# Designing a nanobody against an ECF sigma factor

A surface that mixes oily and charged side chains poses a chemical problem: a binder must cover the nonpolar groups without stripping water from charges it cannot pair. This site on an RNA polymerase sigma-70 factor (ECF subfamily, from Flavobacteriaceae) is such a surface, built from helices and loops. The binder is a nanobody, with three binding loops, CDR1 to CDR3.

Target sequence: MANQDEFIAKIQEHKGMINKILYLYADSLEERKDLRQEILAAAWKSYPKFENRAKFSTWLYRIGLNVSFMRLRKKERTKSWDTEHTELSTPQSGSLEGKELLAYIMGLLQPIEKSIVMLLIEGYDQQEISEVLGISPGNTRVKIHRLRKKLEDYGVKEIA

Starting nanobody: QVQLQESGGGLVQAGGSLRLSCAASGSTSSIQYMGWYRQAPGKEREQVAGIFGKVLTFYADSVKGRFTISRDNDTVYLQMNSLKPEDTAVYYCAADEGFSFLRAGGIDYWGQGTQVTVSS

Predicted complex (target, then binder):
Amino acid sequence: MANQDEFIAKIQEHKGMINKILYLYADSLEERKDLRQEILAAAWKSYPKFENRAKFSTWLYRIGLNVSFMRLRKKERTKSWDTEHTELSTPQSGSLEGKELLAYIMGLLQPIEKSIVMLLIEGYDQQEISEVLGISPGNTRVKIHRLRKKLEDYGVKEIA
Amino acid sequence: QVQLQESGGGLVQAGGSLRLSCAASGSTSSIQYMGWYRQAPGKEREQVAGIFGKVLTFYADSVKGRFTISRDNDTVYLQMNSLKPEDTAVYYCAADEGFSFLRAGGIDYWGQGTQVTVSS
Repeated sequence: MANQDEFIAKIQEHKGMINKILYLYADSLEERKDLRQEILAAAWKSYPKFENRAKFSTWLYRIGLNVSFMRLRKKERTKSWDTEHTELSTPQSGSLEGKELLAYIMGLLQPIEKSIVMLLIEGYDQQEISEVLGISPGNTRVKIHRLRKKLEDYGVKEIA
Repeated sequence: QVQLQESGGGLVQAGGSLRLSCAASGSTSSIQYMGWYRQAPGKEREQVAGIFGKVLTFYADSVKGRFTISRDNDTVYLQMNSLKPEDTAVYYCAADEGFSFLRAGGIDYWGQGTQVTVSS
């Protein structure tokens, strides 16, 4: 009971972060409710192993992304053939502007690369991104460099 | 609920400068996209510039090098230099919560707009 109350309090402190994940990986209110419950359940199940070796926010966000990535892969299998036909009719990047261009670029990225862009937008630095995603600092640096070049090629720039 | 309020519009001679501001108020903690749009008489509303979080920016080709977007907490700015008569329009502030801008469609919140008029 005391551990449960502590967990709930920590979750409340990070409600905004969870909500951002829900907006990214769920398309409707009902899907957001389902995803929230899955994240909370996975986090609760893993909480005894947390041991404060990292920031709670880093640990929780990693669980949220992992749960969301599993749902994304399941959705892709269910609709792959319909999505394939739709994507083939999508205009080339040269006809897209601004906000829709970033969404288009994101659609071309691997799941790990999408996660990196979202963490950059949220203000995470390279070391934090490495820790959240569980990839080496060197690999993280290479992926971020590649992503910056892709974004710049389409006219989306990172502010120094 | 988020409310957006623009300021800084007005009349300016060609070659001049204006700085637009847009303050967001209300439940603003989840705003991840803010942007500027404009609509000239008889034309469709178009994107001018945008900022994702405080990190990634874009600009329409017609304003690159002349306009600069920036964000300080819940306020977004548009510095407009070397203004031309074709920049005459109503400028609108826009904002989206979370990453909704990556999925589908429109803008979550719009301001009421501020007039910019550039005389020759």

All structures and binding outcomes here are computational estimates, and none has been measured. Numbering runs sequentially along each chain rather than following an antibody scheme. Residues belong to the nanobody unless marked as the target's. Each trial mutates the best design so far and is compared with it.

Trial 1. Ser29Asp changes a CDR1 residue grazing target Lys20. In CDR3, Leu102Met alters a contact with target Leu102, Ala103 and Met106, while Arg103Phe replaces a residue that lies against target Tyr23 and pairs with target Asp27. Predicted affinity decreases sharply, so the starting design stays. The variant has no reliable docked structure. Phenylalanine cannot form arginine's salt bridge, which may contribute.

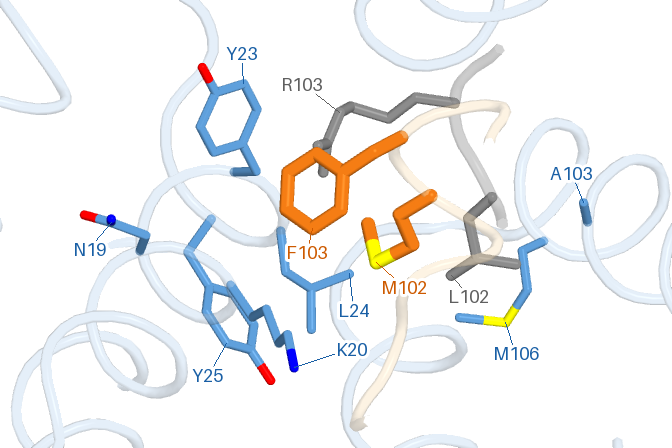
Leu102Met and Arg103Phe near target Tyr23, Leu24 and Met106, with old side chains gray, new ones orange and target residues blue. These views use one predicted model apiece and draw its polar contacts as dashes; the text goes by what most predictions agree on, which may be fewer bonds.

Trial 2. Thr57Trp changes a CDR2 residue that touches target Ile159 and shares a backbone hydrogen bond with target Lys157. Phe101Gln alters a CDR3 contact with target Lys99, and Leu102Phe enlarges its neighbor. The variant underperforms badly in silico and is discarded. Its placement is uncertain, so contacts cannot identify the cause.

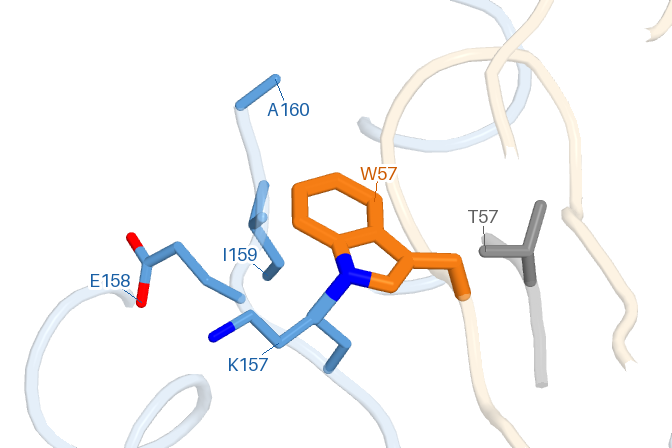
Thr57Trp beside target Lys157, Glu158 and Ile159.

Trial 3. In CDR1, Ser30Lys changes a residue with no steady contact, and Gln32Asp one resting on target Ile121. Lys54Asn, in CDR2, replaces a side chain skimming target Ile121 and Ile159. The modelled interaction gets stronger, and all three mutations are kept. Lys30 hydrogen-bonds to the backbone of target Glu122, and Asp32 forms a salt bridge with target Lys20. These additions plausibly outweigh repulsion between Asp32 and target Glu122, though their separate effects are unknown.

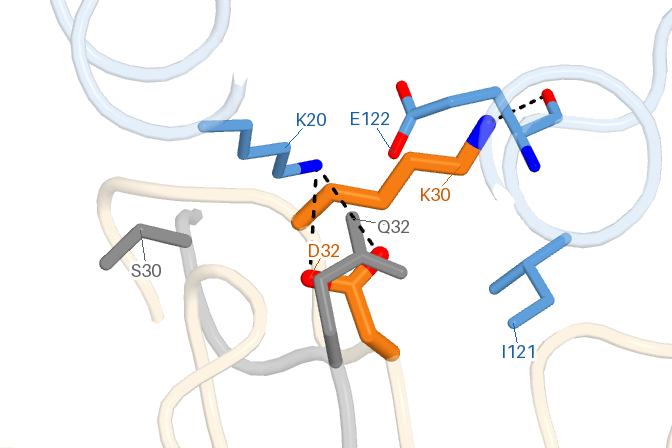
Gln32Asp and Ser30Lys near target Lys20, Ile121 and Glu122.

Trial 4. Phe52Leu shrinks a CDR2 side chain touching target Lys99, Leu102 and Ile121. Tyr59Ser changes a residue without a steady partner, and Asp96Asn neutralizes the CDR3 partner in a salt bridge with target Lys99. Predicted affinity increases, and the set carries forward. Leu52 retains only target Ile121, while Tyr33 and Phe58 gain target Leu102 and Lys30 loses its hydrogen bond. The interface seems to trade contacts with target Lys99 for nonpolar packing, perhaps because an exposed salt bridge offers little in water.

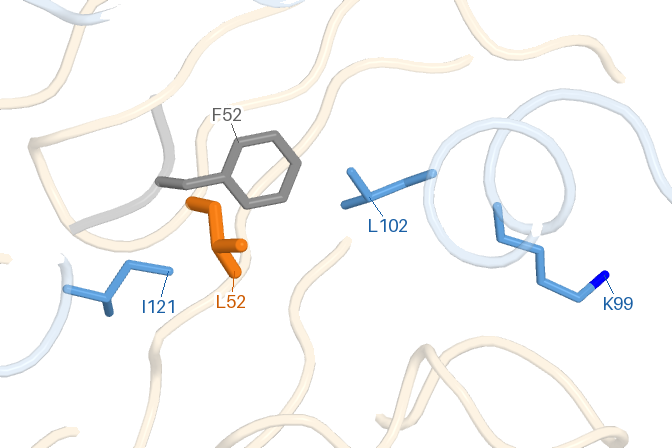
Phe52Leu with target Lys99, Leu102 and Ile121.

Trial 5. Asp32Gln removes the charge paired with target Lys20, Asn54Gly trims a faint contact with target Ile159, and Arg103Ile replaces a residue against target Tyr23. The modelled interaction gets much weaker, and none is retained. No dependable binding geometry emerges. Losing the salt bridge may matter, as may exchanging a long, flexible arginine for a branched isoleucine.

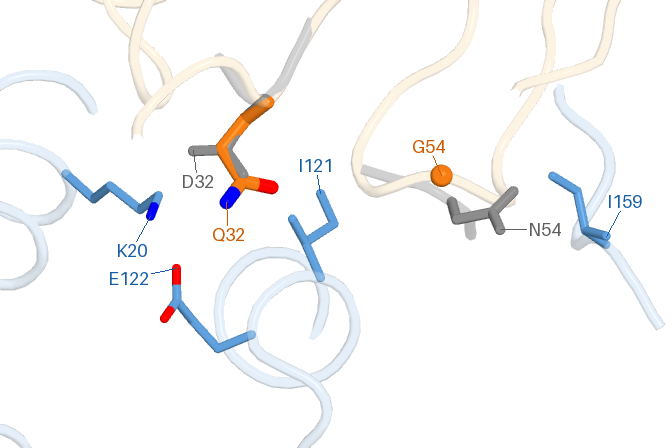
Asp32Gln and Asn54Gly near target Lys20, Glu122 and Ile159, with the variant laid onto the earlier design's pose.

Trial 6. Thr28Ile changes a CDR1 residue with no lasting contact, and Phe58Leu a CDR2 ring lying on target Leu101, Leu102 and Val156. This pair outperforms the best design so far in silico and is adopted. Leu58 keeps those partners and adds target Gly155, while Tyr33 and framework Gln47 gain hydrogen bonds to target Glu100. The smaller leucine may let this face settle more closely. Ile28 makes no steady contact, but its contribution cannot be excluded.

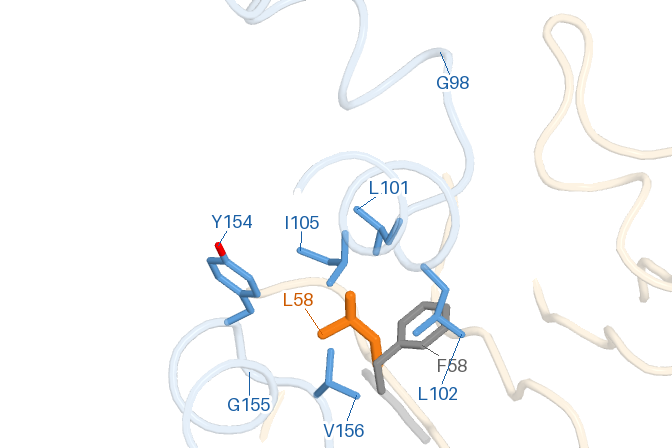
Phe58Leu among target Leu101, Leu102, Gly155 and Val156.

Trial 7. Asn54Lys and Ser59Tyr restore starting residues at positions that brush target Ile159 and Leu101, respectively. Leu58Ile reshapes the side chain in the patch around target Val156. Predicted affinity decreases steeply, so the best design so far stands. Ile58 loses target Gly155, and Gln47 no longer nestles against target Glu100 and Leu101. Branching nearer the backbone may fit poorly, although these modest contact changes do not fully explain the drop.

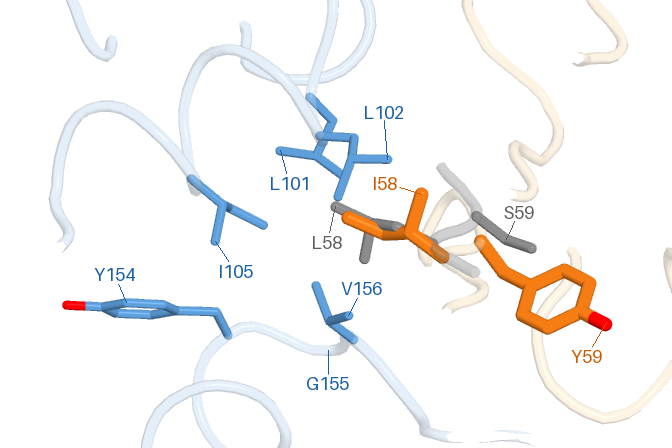
Leu58Ile and Ser59Tyr near target Leu101, Gly155 and Val156.

Trial 8. Leu52Tyr enlarges a contact with target Ile121. Phe99Tyr adds a hydroxyl to the CDR3 ring touching target Lys20, Tyr23, Leu24, Met118 and Ile121. Leu102Ile alters a residue now contacting target Tyr23, Leu24, Ala103 and Met106. In silico, the variant underperforms by a wide margin and is dropped. Tyr99 hydrogen-bonds to target Glu122 and the target Met118 backbone but leaves target Tyr23 and Leu24. Ile102 loses two partners, and both hydrogen bonds to target Glu100 disappear. The new polar contacts apparently cannot repay these losses.

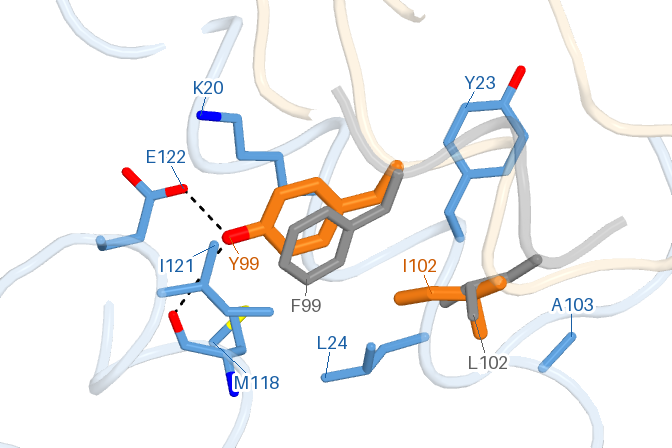
Phe99Tyr and Leu102Ile among target Tyr23, Leu24, Met118 and Glu122.

Trial 9. Asp32Lys reverses the charge facing target Lys20, Leu52Val shortens the contact with target Ile121, and Phe101Trp enlarges a ring on target Glu100, Leu102 and Ala103. A large decrease in predicted affinity follows, and the set is rejected. The complex cannot be modelled with confidence. Repulsion between lysines and crowding by tryptophan are both possible causes.

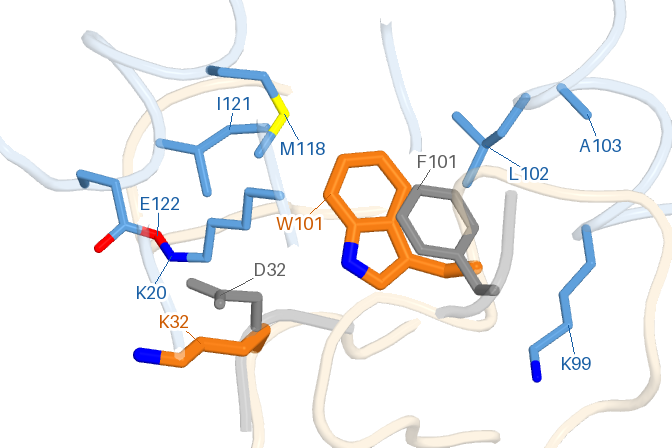
Phe101Trp and Asp32Lys near target Lys20, Leu102 and Ala103.

Trial 10. Leu52Gly and Leu102Gly remove side chains that touch target Ile121 and the patch around target Met106, respectively. Gly53Pro stiffens CDR2 where it grazes target Ile121. The modelled interaction becomes far weaker, and the mutations are abandoned. No trustworthy pose is found. Glycines probably leave nonpolar surface uncovered, and proline may distort the loop.

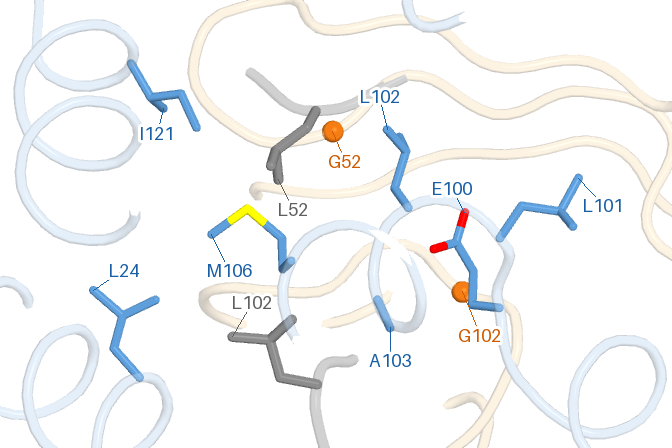
Leu102Gly and Leu52Gly near target Leu24, Met106 and Ile121, with the variant laid onto the earlier design's pose.

Trial 11. Asp32Gln again removes the partner of target Lys20, now with Phe99Leu at the ring spanning target Tyr23 to Ile121, and Ile107Thr at a marginal CDR3 contact with target Glu100. Predicted affinity decreases greatly, and nothing carries forward. Gln32 hydrogen-bonds to target Glu122, but Leu99 holds only target Met118, and the hydrogen bonds to target Glu100 are lost. Leucine seems unable to span the surface that the ring covers.

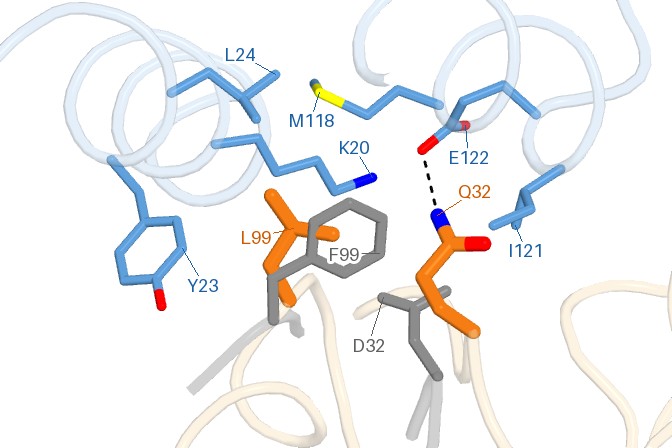
Phe99Leu and Asp32Gln near target Lys20, Met118 and Glu122.

Trial 12. Thr57Trp revisits the residue beside target Lys157 and Ile159. Leu58His and Phe101Lys put polar groups at two contacts with target Leu102. The variant strongly underperforms in silico and is set aside. Trp57 preserves the backbone hydrogen bond, which needs no particular side chain. His58, however, loses target Leu102, Gly155 and Val156, and Lys101 merely skims target Lys99. Lost nonpolar coverage is the likelier explanation.

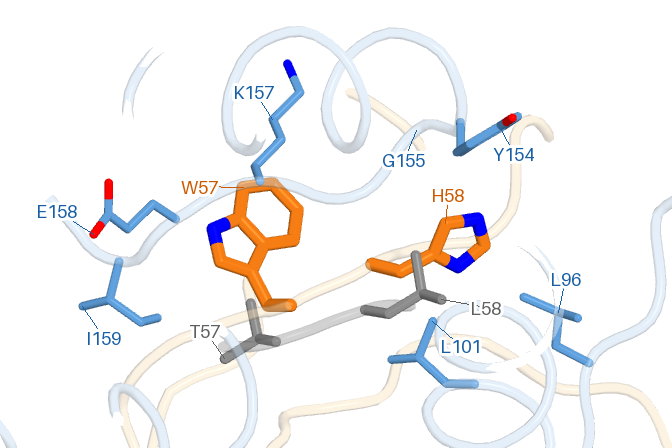
Leu58His and Thr57Trp near target Leu101, Lys157 and Ile159.

Trial 13. Phe99Pro and Phe101Leu replace two CDR3 rings, the first reaching target Met118 and Ile121, the second target Glu100, Leu102 and Ala103. The modelled interaction weakens greatly, leaving the best design so far unchanged. Pro99 retains only target Lys20 and Tyr23, while Leu101 and Tyr33 both lose target Glu100. Being hydrophobic is apparently insufficient without the right size and shape.

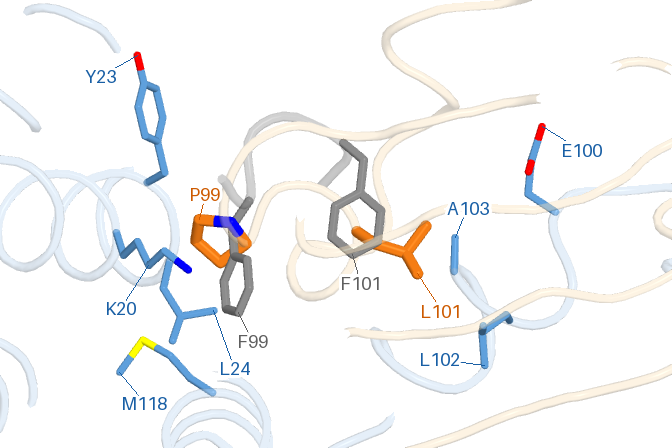
Phe99Pro and Phe101Leu near target Tyr23, Glu100 and Met118.

Trial 14. Leu56Met changes a CDR2 residue against target Leu151, Val156 and Glu158. Phe99Gln and Leu102Ile alter two side chains that share target Tyr23 and Leu24. Predicted affinity decreases substantially, and all three are discarded. Met56 exchanges target Glu158 for Val117. Gln99 and Lys30 make polar contacts with target Glu122, but the Asp32 salt bridge breaks, and both mutated CDR3 residues leave target Tyr23 and Leu24. Engaging target Glu122 again seems poor compensation.

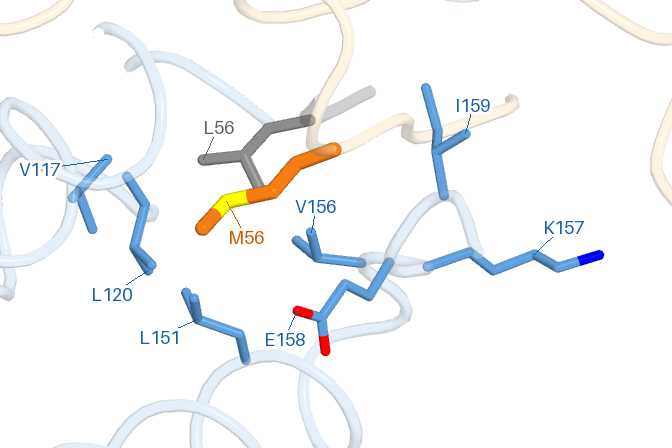
Leu56Met among target Val117, Leu151 and Val156.

Trial 15. Gly98Leu adds bulk where CDR3 brushes target Lys20, while Leu102Val and Arg103Ala shorten two residues touching target Tyr23. This combination underperforms heavily in silico and is not kept. Leu98 reaches target Ile121 as Phe99 loses it, Val102 touches only target Met106 and Lys114, and Ala103 scarcely meets target Tyr23. The loop probably shifts and covers the target helix less well.

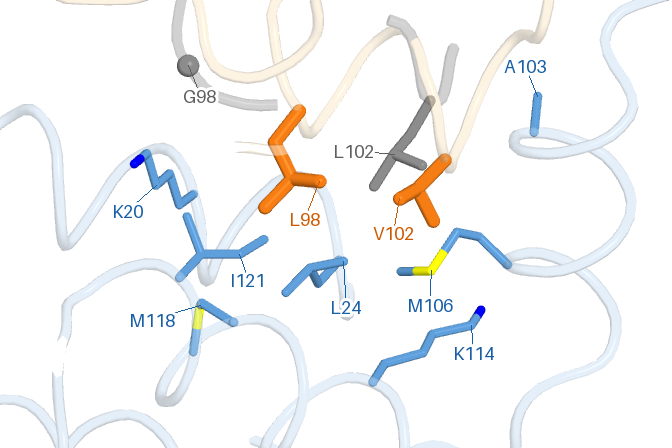
Leu102Val and Gly98Leu near target Met106, Lys114 and Ile121.

Trial 16. Leu56Phe enlarges the residue against target Leu151 and Val156, Phe99Leu shrinks the ring between target Tyr23 and Ile121, and Ser100Thr modifies a CDR3 contact with target Tyr23. The modelled interaction is much weaker, so the variant is dropped. Phe56 adds target Val117 and Leu120, and Thr100 keeps its partner, but Leu99 contacts only target Leu24. Losing the ring at position 99 probably outweighs any benefit at 56.

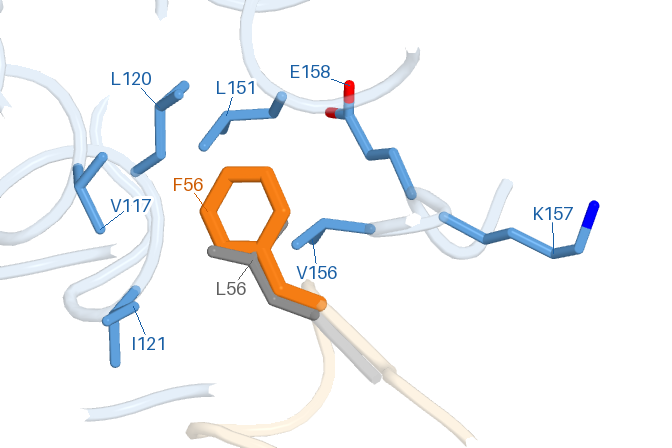
Leu56Phe among target Val117, Leu120, Leu151 and Val156.

Trial 17. Tyr33Arg replaces a CDR1 hydrogen-bond partner of target Glu100. Ile51Trp and Val55Tyr enlarge CDR2 residues beside target Ile159, which Ile51 touches and Val55 binds backbone to backbone. Predicted affinity decreases markedly, and the set is rejected. The docking is too uncertain to interpret. Arginine could in principle pair with glutamate, but two large rings may crowd CDR2.

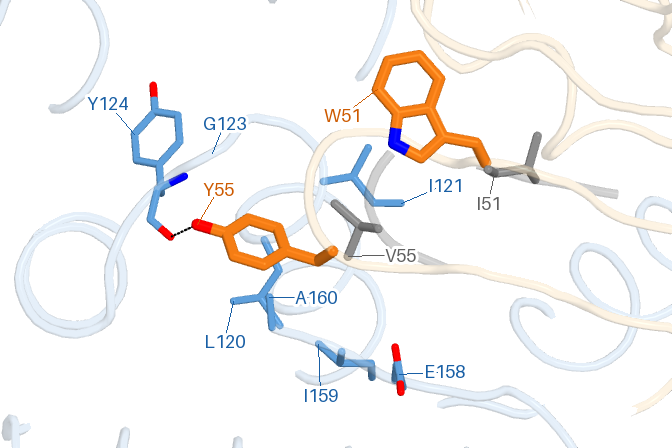
Val55Tyr and Ile51Trp near target Ile121, Glu158 and Ile159.

Trial 18. Leu52Phe restores the starting ring near target Ile121, Leu56Gly removes the side chain against target Leu151, and Ser100His enlarges a contact with target Tyr23. The modelled interaction gets far weaker, and none is adopted. Phe52 moves to target Leu102 and Val156, His100 keeps its partner, and Gly56 makes only glancing contacts. The hydrogen bonds to target Glu100 vanish too, suggesting that the changes unsettle this whole face.

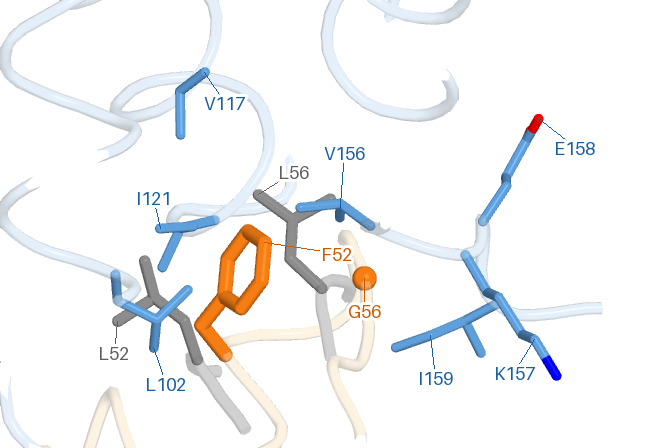
Leu56Gly and Leu52Phe near target Leu102, Ile121 and Val156.

The best design overall comes from trial 6 and carries Thr28Ile, Ser30Lys, Gln32Asp, Phe52Leu, Lys54Asn, Phe58Leu, Tyr59Ser and Asp96Asn. It far outperforms the starting nanobody in silico, with a confidently predicted interface.

Final nanobody: QVQLQESGGGLVQAGGSLRLSCAASGSISKIDYMGWYRQAPGKEREQVAGILGNVLTLSADSVKGRFTISRDNDTVYLQMNSLKPEDTAVYYCAANEGFSFLRAGGIDYWGQGTQVTVSS

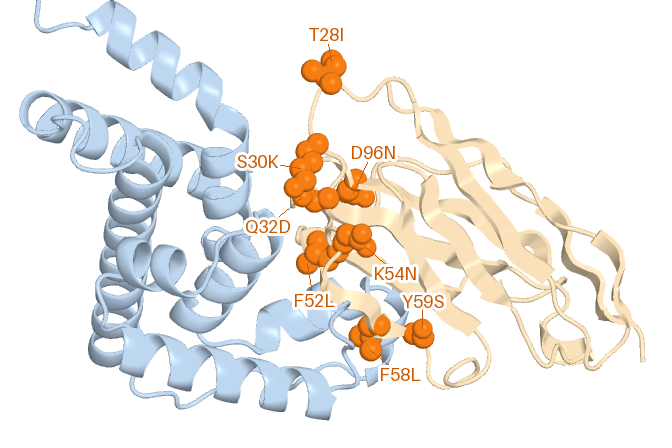
The final complex, with the target pale blue, the nanobody pale orange and side chains that differ from the start as orange spheres.

Because mutations always come in groups, the preferences at single positions are inferences. In CDR3, the predictions favor broad nonpolar coverage: Phe99 spanning target Tyr23, Leu24, Met118 and Ile121, Phe101 on target Leu102 and Ala103, and Leu102 reaching from target Tyr23 to Met106. Arg103 adds a long side chain against target Tyr23. In CDR2, they favor leucines at 52, 56 and 58, against target Ile121, Leu151 and Val156 respectively, while Val55 and Thr57 pair backbones with target Ile159 and Lys157. The favored polar contacts are an acid at 32 facing target Lys20, and hydrogen bonds from Tyr33 and Gln47 to target Glu100.

The predictions argue against replacing Phe99, Phe101, Leu102 or Arg103 with the residues tried, stripping or polarizing the CDR2 leucines, and giving up nonpolar coverage for hydrogen bonds to target Glu122.